The target, a Spo0E-like sporulation regulatory protein from Listeria: MISERQKLLNSIYQQLATVRTHSERYAENVSEKMLNASNKELELILGDVISYQLDYERKMENHPPRRRGDYDYR

The starting nanobody: QVQLQESGGGLVQAGGSLRLSCAASGRISDFFELGWYRQAPGKERELVATIRRNGNTDYADSVRGRFTIARDNAKNTVYLQMNSLNPEDTAVYYCNAKRISSTVLQIQNYWGQGTQVTVSS

Predicted structure:
Amino acid sequence: MISERQKLLNSIYQQLATVRTHSERYAENVSEKMLNASNKELELILGDVISYQLDYERKMENHPPRRRGDYDYR
Amino acid sequence: QVQLQESGGGLVQAGGSLRLSCAASGRISDFFELGWYRQAPGKERELVATIRRNGNTDYADSVRGRFTIARDNAKNTVYLQMNSLNPEDTAVYYCNAKRISSTVLQIQNYWGQGTQVTVSS
């Protein structure tokens, strides 16, 4: 019996756990946006985080990192 | 259900340009990623270009600098401007849109039917 909002929050936090391993600043910015977000805004944020991670994975497949900072995503 | 319809494909000579359009039956502002993929005969479908909700774009290395993805939220349309075309760009080009299903919180992928681009030497 988890509310729709709690399901959204849980989903975003699960995605952010992965994102935080390579983009801590982005993950913090997302967490701040979640504080006052509506359920519709949380749904869009979930998509944005998923897209961010997809872009990261695509870049890693093509250009594996040689040094810190090569994959600084916005 | 969202439907995507590509247009603008055709036959063009090497060095030429084409602009592909993808019209969506729903609001594209709700999609977290819009993109173009292509598939040549006997090859795997490959990503060509993406555009995210925040406007960030990305491109396959083979097209970077020659292709540009853009979107018009008011017209519910995404575009691919293709310049300096060469025969290796010959493929069926597919529009793709990704959003979150509000009921099951899963990625919904929508694909167009594809438009043929043929580049002659």

The site is largely helical. Binder CDR3 lies against target K7, L8 and E43 to I50, while CDR1 and CDR2 meet the stretch from K40 to K59. Numbering is sequential along each chain, with no antibody scheme. All structures and binding effects here are computed, and none is measured. Each candidate is built on, and compared with, the best design so far, called the template. Substitutions are always in the binder.

With D30Q and R53K, predicted binding trails the template's by far. Binder D30 forms a salt bridge with target K40, while binder R53 lies against target L44 and pairs with D48. The candidate has no reliable pose, even though lysine keeps the positive charge.

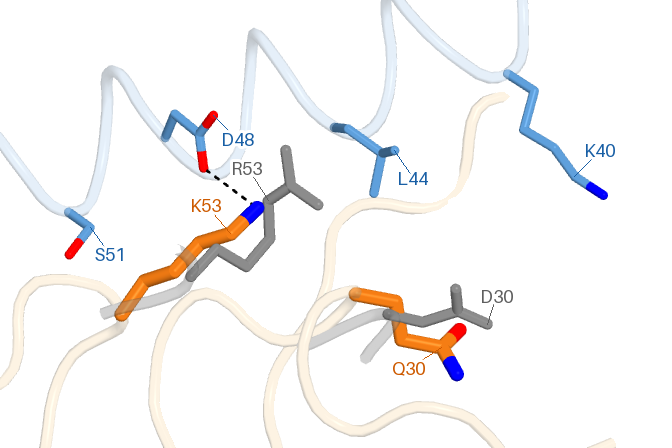
D30Q and R53K near target K40, L44, D48 and S51, with old side chains gray, new ones orange and target residues blue. Throughout, dashed lines are the polar contacts of just the one model drawn; only those that persist from model to model count as bonds in the text.

Where T50G and D58E are made, predicted affinity is roughly preserved, and the template stays. Glycine gives up a marginal contact. The longer acid pairs with target R58 instead of K59 but approaches the like-charged D55. As the pose shifts, binder E33 loses its salt bridge, so gains and losses may cancel.

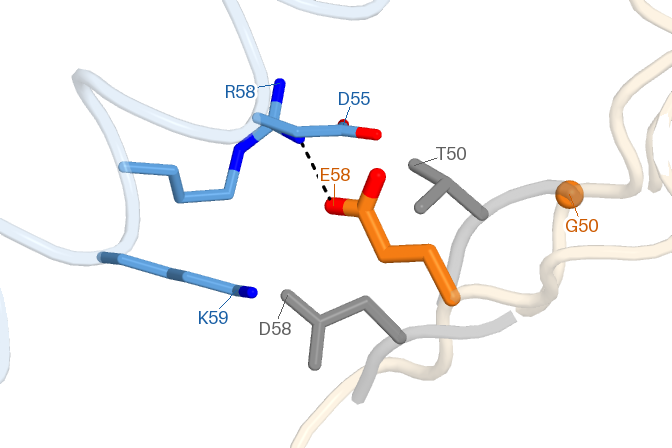
D58E and T50G beside target D55, R58 and K59.

The computed effect of K98T with S102R is a large drop in engagement. Binder K98 only grazes target L54 and R58, and binder S102 grazes E4 and E43. Such light contacts do not explain why no dependable pose emerges.

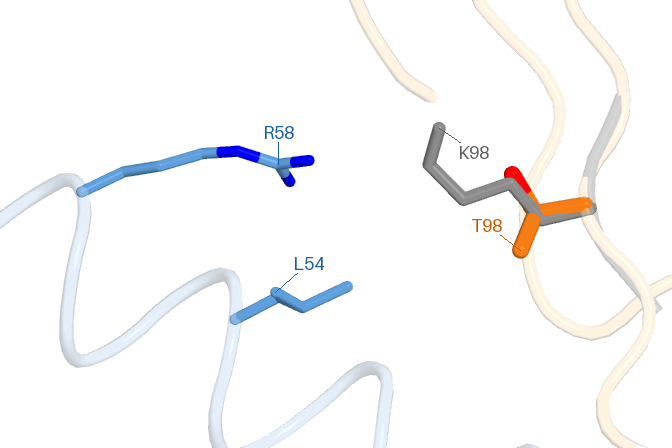
K98T near target L54 and R58, with the variant laid onto the template's pose.

Predicted binding with R52N and L105A surpasses the template's, and both are carried forward. Position 52 trades packing on target Y52 for a hydrogen bond to S51. Alanine still rests on target K7 and L8, and its backbone now bonds to S11, perhaps because a smaller side chain lets the loop settle. Binder S102 also engages target E43, although binder D58 loses target K59.

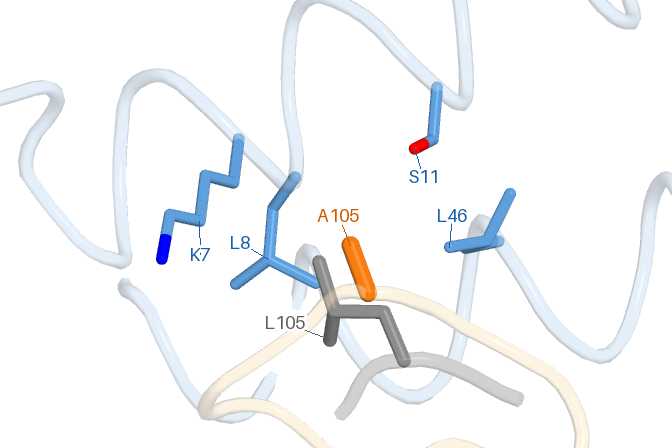
L105A among target K7, L8, S11 and L46.

With F32T and N52S, modelled affinity falls steeply. The binder's F32 ring covers target G47, I50 and S51, a surface threonine is probably too small to span, and serine may not reach target S51 as asparagine does. No convincing pose remains.

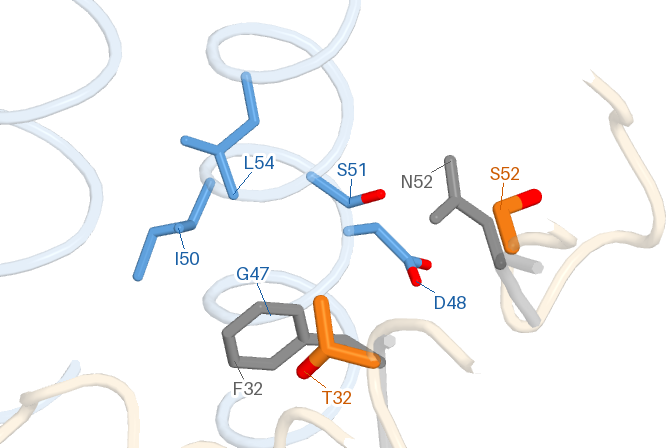
F32T and N52S near target G47, D48, I50, S51 and L54.

R53K with N54F sharply reduces predicted engagement and leaves the pose uncertain. Binder N54 has no steady contact to lose. Both candidates carrying R53K fare badly, suggesting that arginine's broad guanidinium suits target L44 and D48, though neither isolates it.

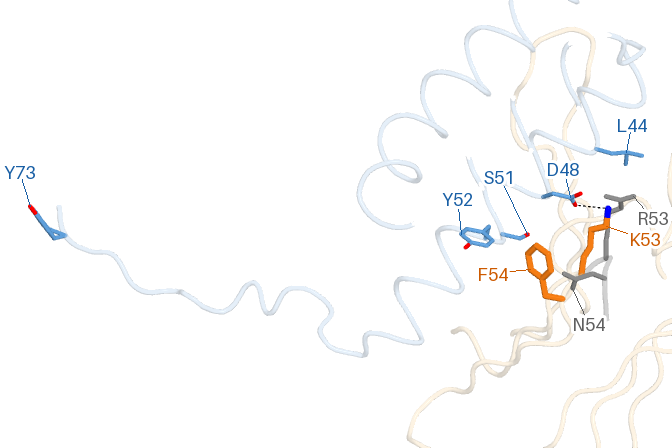
R53K and N54F near target L44, D48, S51, Y52 and Y73.

The D30S and F32L candidate trails far behind the template in predicted binding, with no settled pose. Serine cannot form the salt bridge to target K40, and leucine, though hydrophobic, offers no flat face to target G47.

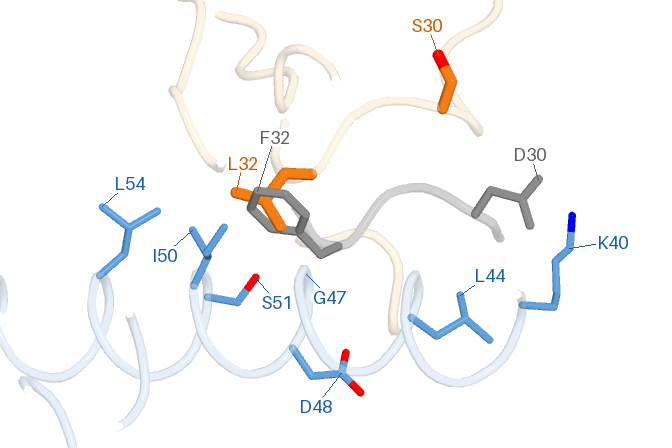
F32L and D30S near target K40, G47, I50 and S51.

Where F32Y and S102G are made, expected affinity drops a long way. Tyrosine keeps target G47 and I50 but loses S51. Glycine bonds to target E43 through its backbone, without serine's packing. Either the added hydroxyl or a looser loop could be costly.

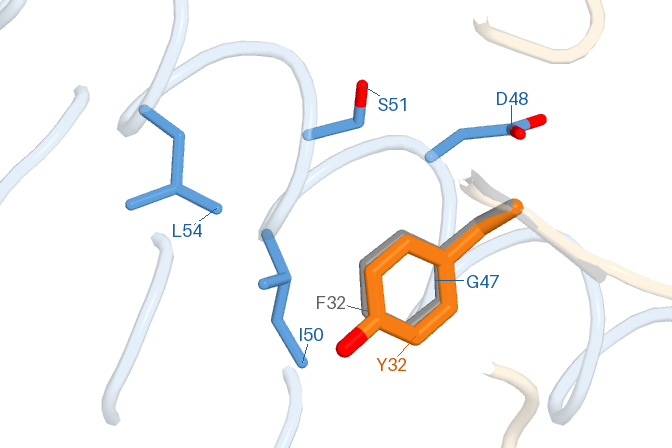
F32Y against target G47, D48, I50, S51 and L54.

F32W with E33R lowers computed engagement. Tryptophan likewise holds target G47 and I50 without S51. The charge reversal replaces a salt bridge to target R58 with one to D55, plus packing on L54. The pose shifts, and binder D58 and Y59 take up target R58 as framework L47 leaves it, apparently without full compensation.

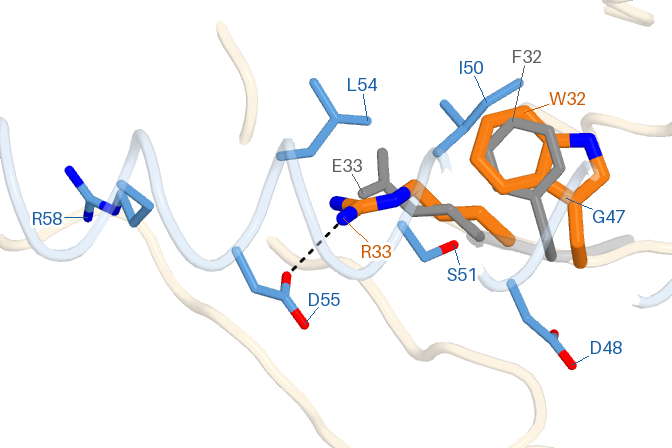
F32W and E33R along target G47, I50, S51, L54, D55 and R58.

Predicted binding with I100F and S102K falls far short of the template's, and the pose is unresolved. Binder I100 fits against target E43, L46 and G47, with binder S102 bonded to E43. Larger side chains may crowd this spot, even though lysine complements the acid.

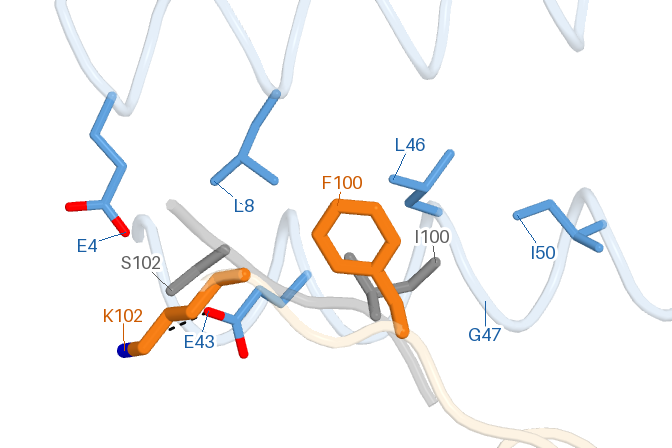
I100F and S102K near target E4, L8, E43, L46, G47 and I50.

With F32Q and R53W, modelled affinity plunges and no trustworthy pose appears. A polar amide replaces the ring over target G47 and I50, and tryptophan has no charge to offer target D48.

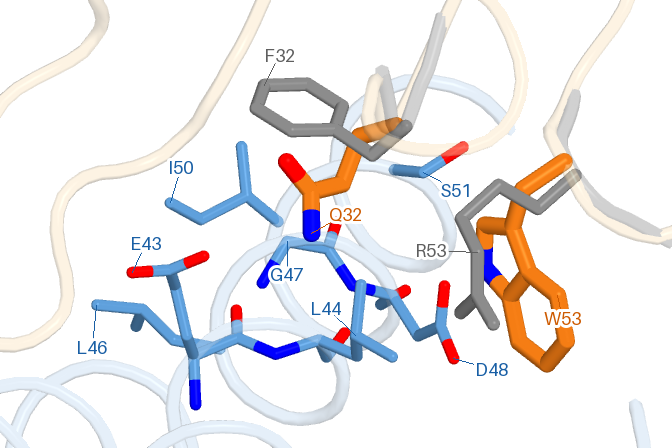
F32Q and R53W near target L44, G47, D48, I50 and S51, with the variant laid onto the template's pose.

R53Q with I100Y greatly weakens predicted engagement. Glutamine keeps target L44 but loses D48, and tyrosine leaves target E43 for I50 while retaining L46 and G47. In the shifted pose, binder F32 slides off target I50 toward L44 and D48, and binder E33 and L47 release target R58. The larger ring may be displacing its neighbors.

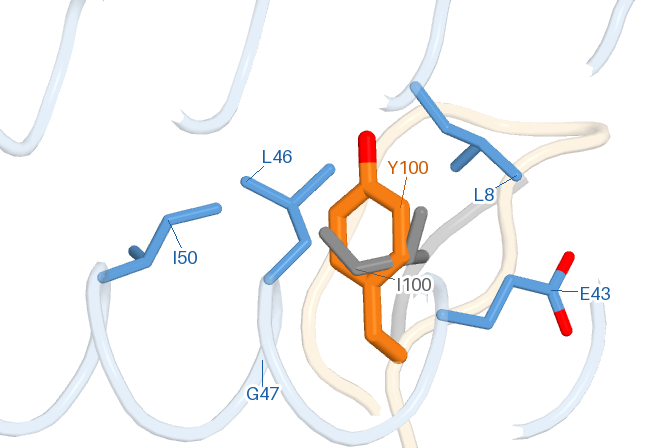
I100Y among target L8, E43, L46, G47 and I50.

The S101L and T103S candidate exceeds the template in predicted binding and replaces it. Position 101 has no steady contact before or after, and position 103 keeps its backbone bond to target K7. Binder S102 shifts its packing from target E43 to E4, and binder D30 nears the like-charged E43. These contacts do not readily explain the gain.

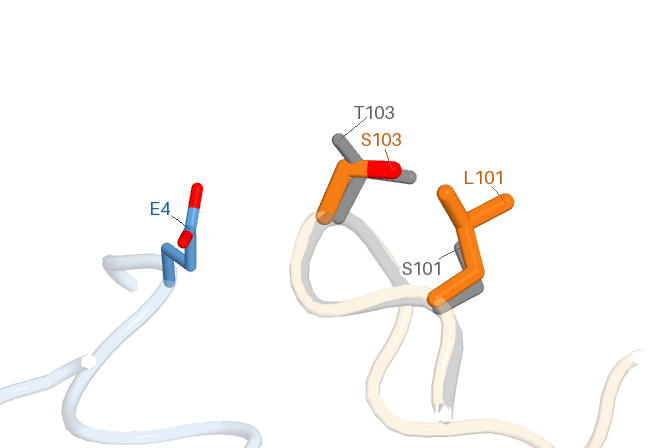
T103S and S101L near target E4.

Where N56K and A105W are made, computed affinity falls sharply. Lysine turns a faint contact with target D55 into a salt bridge. Tryptophan still lies on target K7 and L8, but the backbone bonds from binder 105 to target S11 and binder S103 to target K7 disappear. Its bulk may pry the loop away.

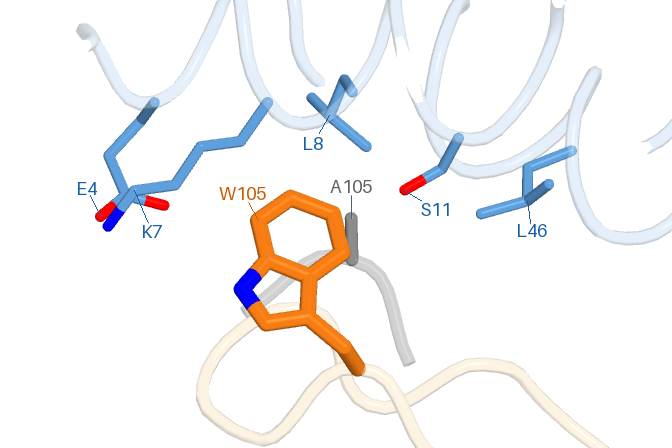
A105W among target E4, K7, L8, S11 and L46.

E33D with A105Q brings a large loss of predicted engagement. The shorter acid no longer pairs with target R58, although binder D58 now bridges to target R58 and K59. Glutamine keeps the packing on target K7 and L8, but the same backbone bonds are lost as with tryptophan.

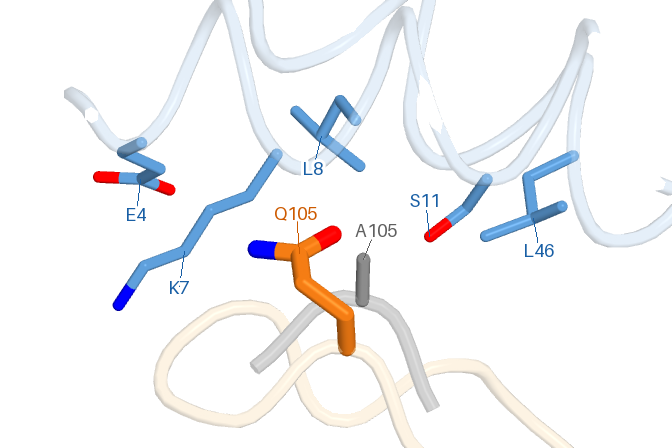
A105Q among target E4, K7, L8, S11 and L46.

Predicted binding with N56K and V104D resembles that of the template, which is retained. Lysine again pairs with target D55, position 104 still only brushes target K7, and binder A105 loses its bond to target S11. Since N56K is tolerated here, A105W is the likelier cause of the earlier drop.

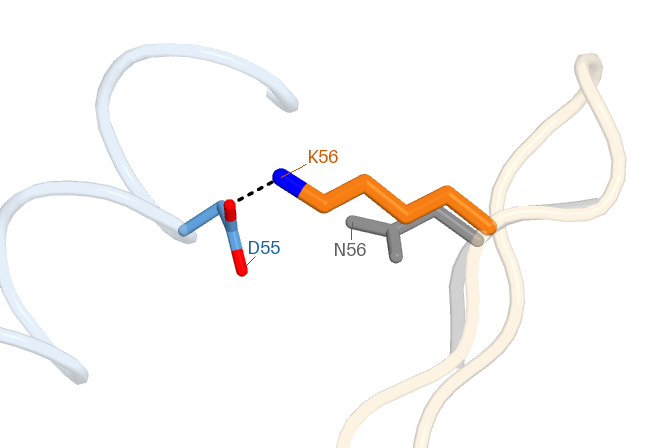
N56K beside target D55.

With the reversions N52R and S103T, expected affinity declines steeply. Arginine swaps the hydrogen bond to target S51 for packing there and a salt bridge to D55. Threonine keeps the backbone bond to target K7, but binder A105 loses target S11 and binder S102 leaves target E4. A new salt bridge need not mean a better fit.

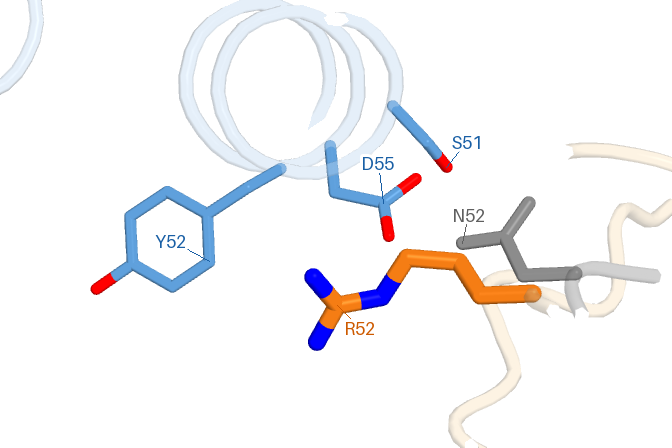
N52R near target S51, Y52 and D55.

T50E with S103Y cuts modelled engagement heavily. Glutamate pairs with target R58 but sits near the like-charged D55, and binder E33 loses its own bridge to R58. Tyrosine adds packing on target E4 and keeps the bond to K7, yet binder A105 again loses target S11.

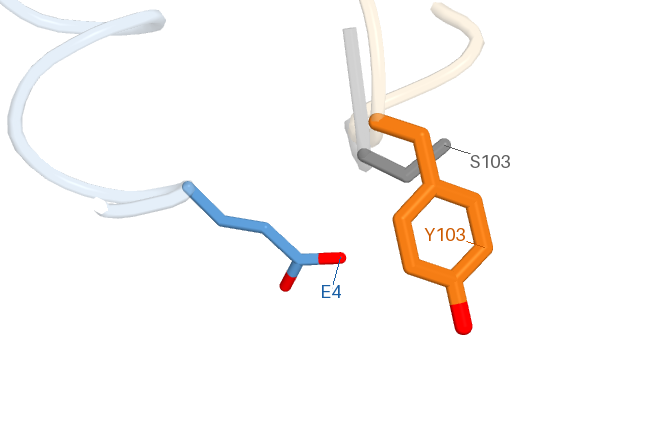
S103Y beside target E4.

Predicted binding with D58N and I107P overtakes the template's, and both are kept. Neutral asparagine packs on target R58, which the aspartate only skims. Proline preserves the contact with target I50 and may stiffen CDR3, where binder S103 gains a backbone bond to target E4 as S102 stops packing there. Neither substitution can be credited alone.

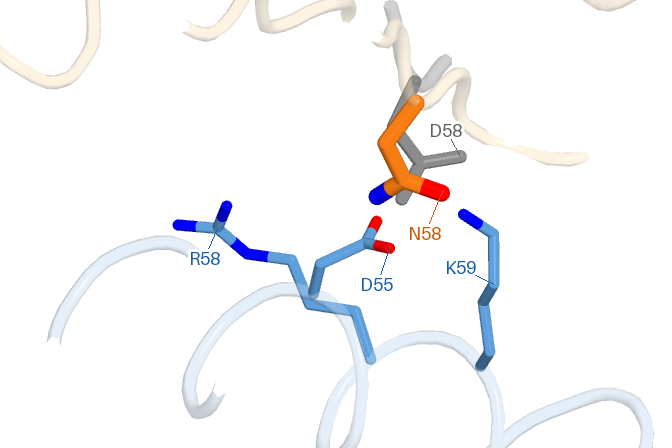
D58N near target D55, R58 and K59.

That candidate is the best overall, carrying R52N, D58N, S101L, T103S, A105 in place of L105, and I107P. Its interface is modelled with confidence, and its predicted binding is far better than the starting nanobody's.

The final sequence: QVQLQESGGGLVQAGGSLRLSCAASGRISDFFELGWYRQAPGKERELVATINRNGNTNYADSVRGRFTIARDNAKNTVYLQMNSLNPEDTAVYYCNAKRILSSVAQPQNYWGQGTQVTVSS

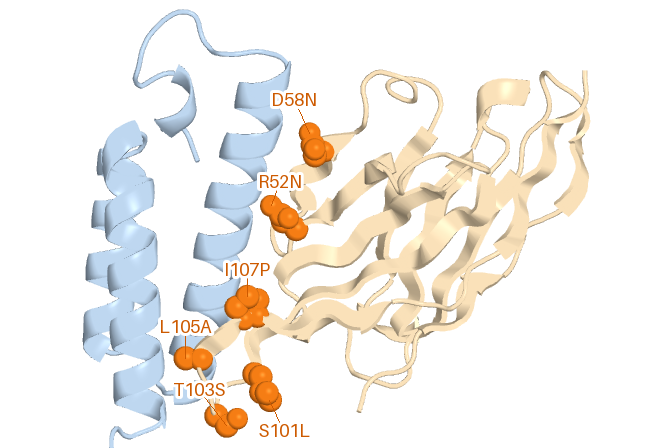
The final complex, with the target pale blue, the binder pale orange and side chains that differ from the start as orange spheres.

The predictions favor a binder with a compact hydrophobic center: phenylalanine at 32 over target G47, I50 and S51, isoleucine at 100 against target E43, L46 and G47, and proline at 107 on target I50. Around it, they favor complementary charges, with binder D30 at target K40, binder E33 at target R58, and binder R53 at target L44 and D48. Asparagine suits binder positions 52, 56 and 58, with N56 bonding to target D55 and R74 in the final model. Small residues suit binder 102, 103 and 105, where the S102 side chain reaches target E43 and the loop's backbone bonds to target E4, K7 and S11.

The predictions disfavor replacing binder F32 or R53, putting a ring at 100, enlarging 102, 103 or 105, and adding salt bridges at the expense of existing contacts. Because every candidate pairs its substitutions, these single-position preferences remain inferences.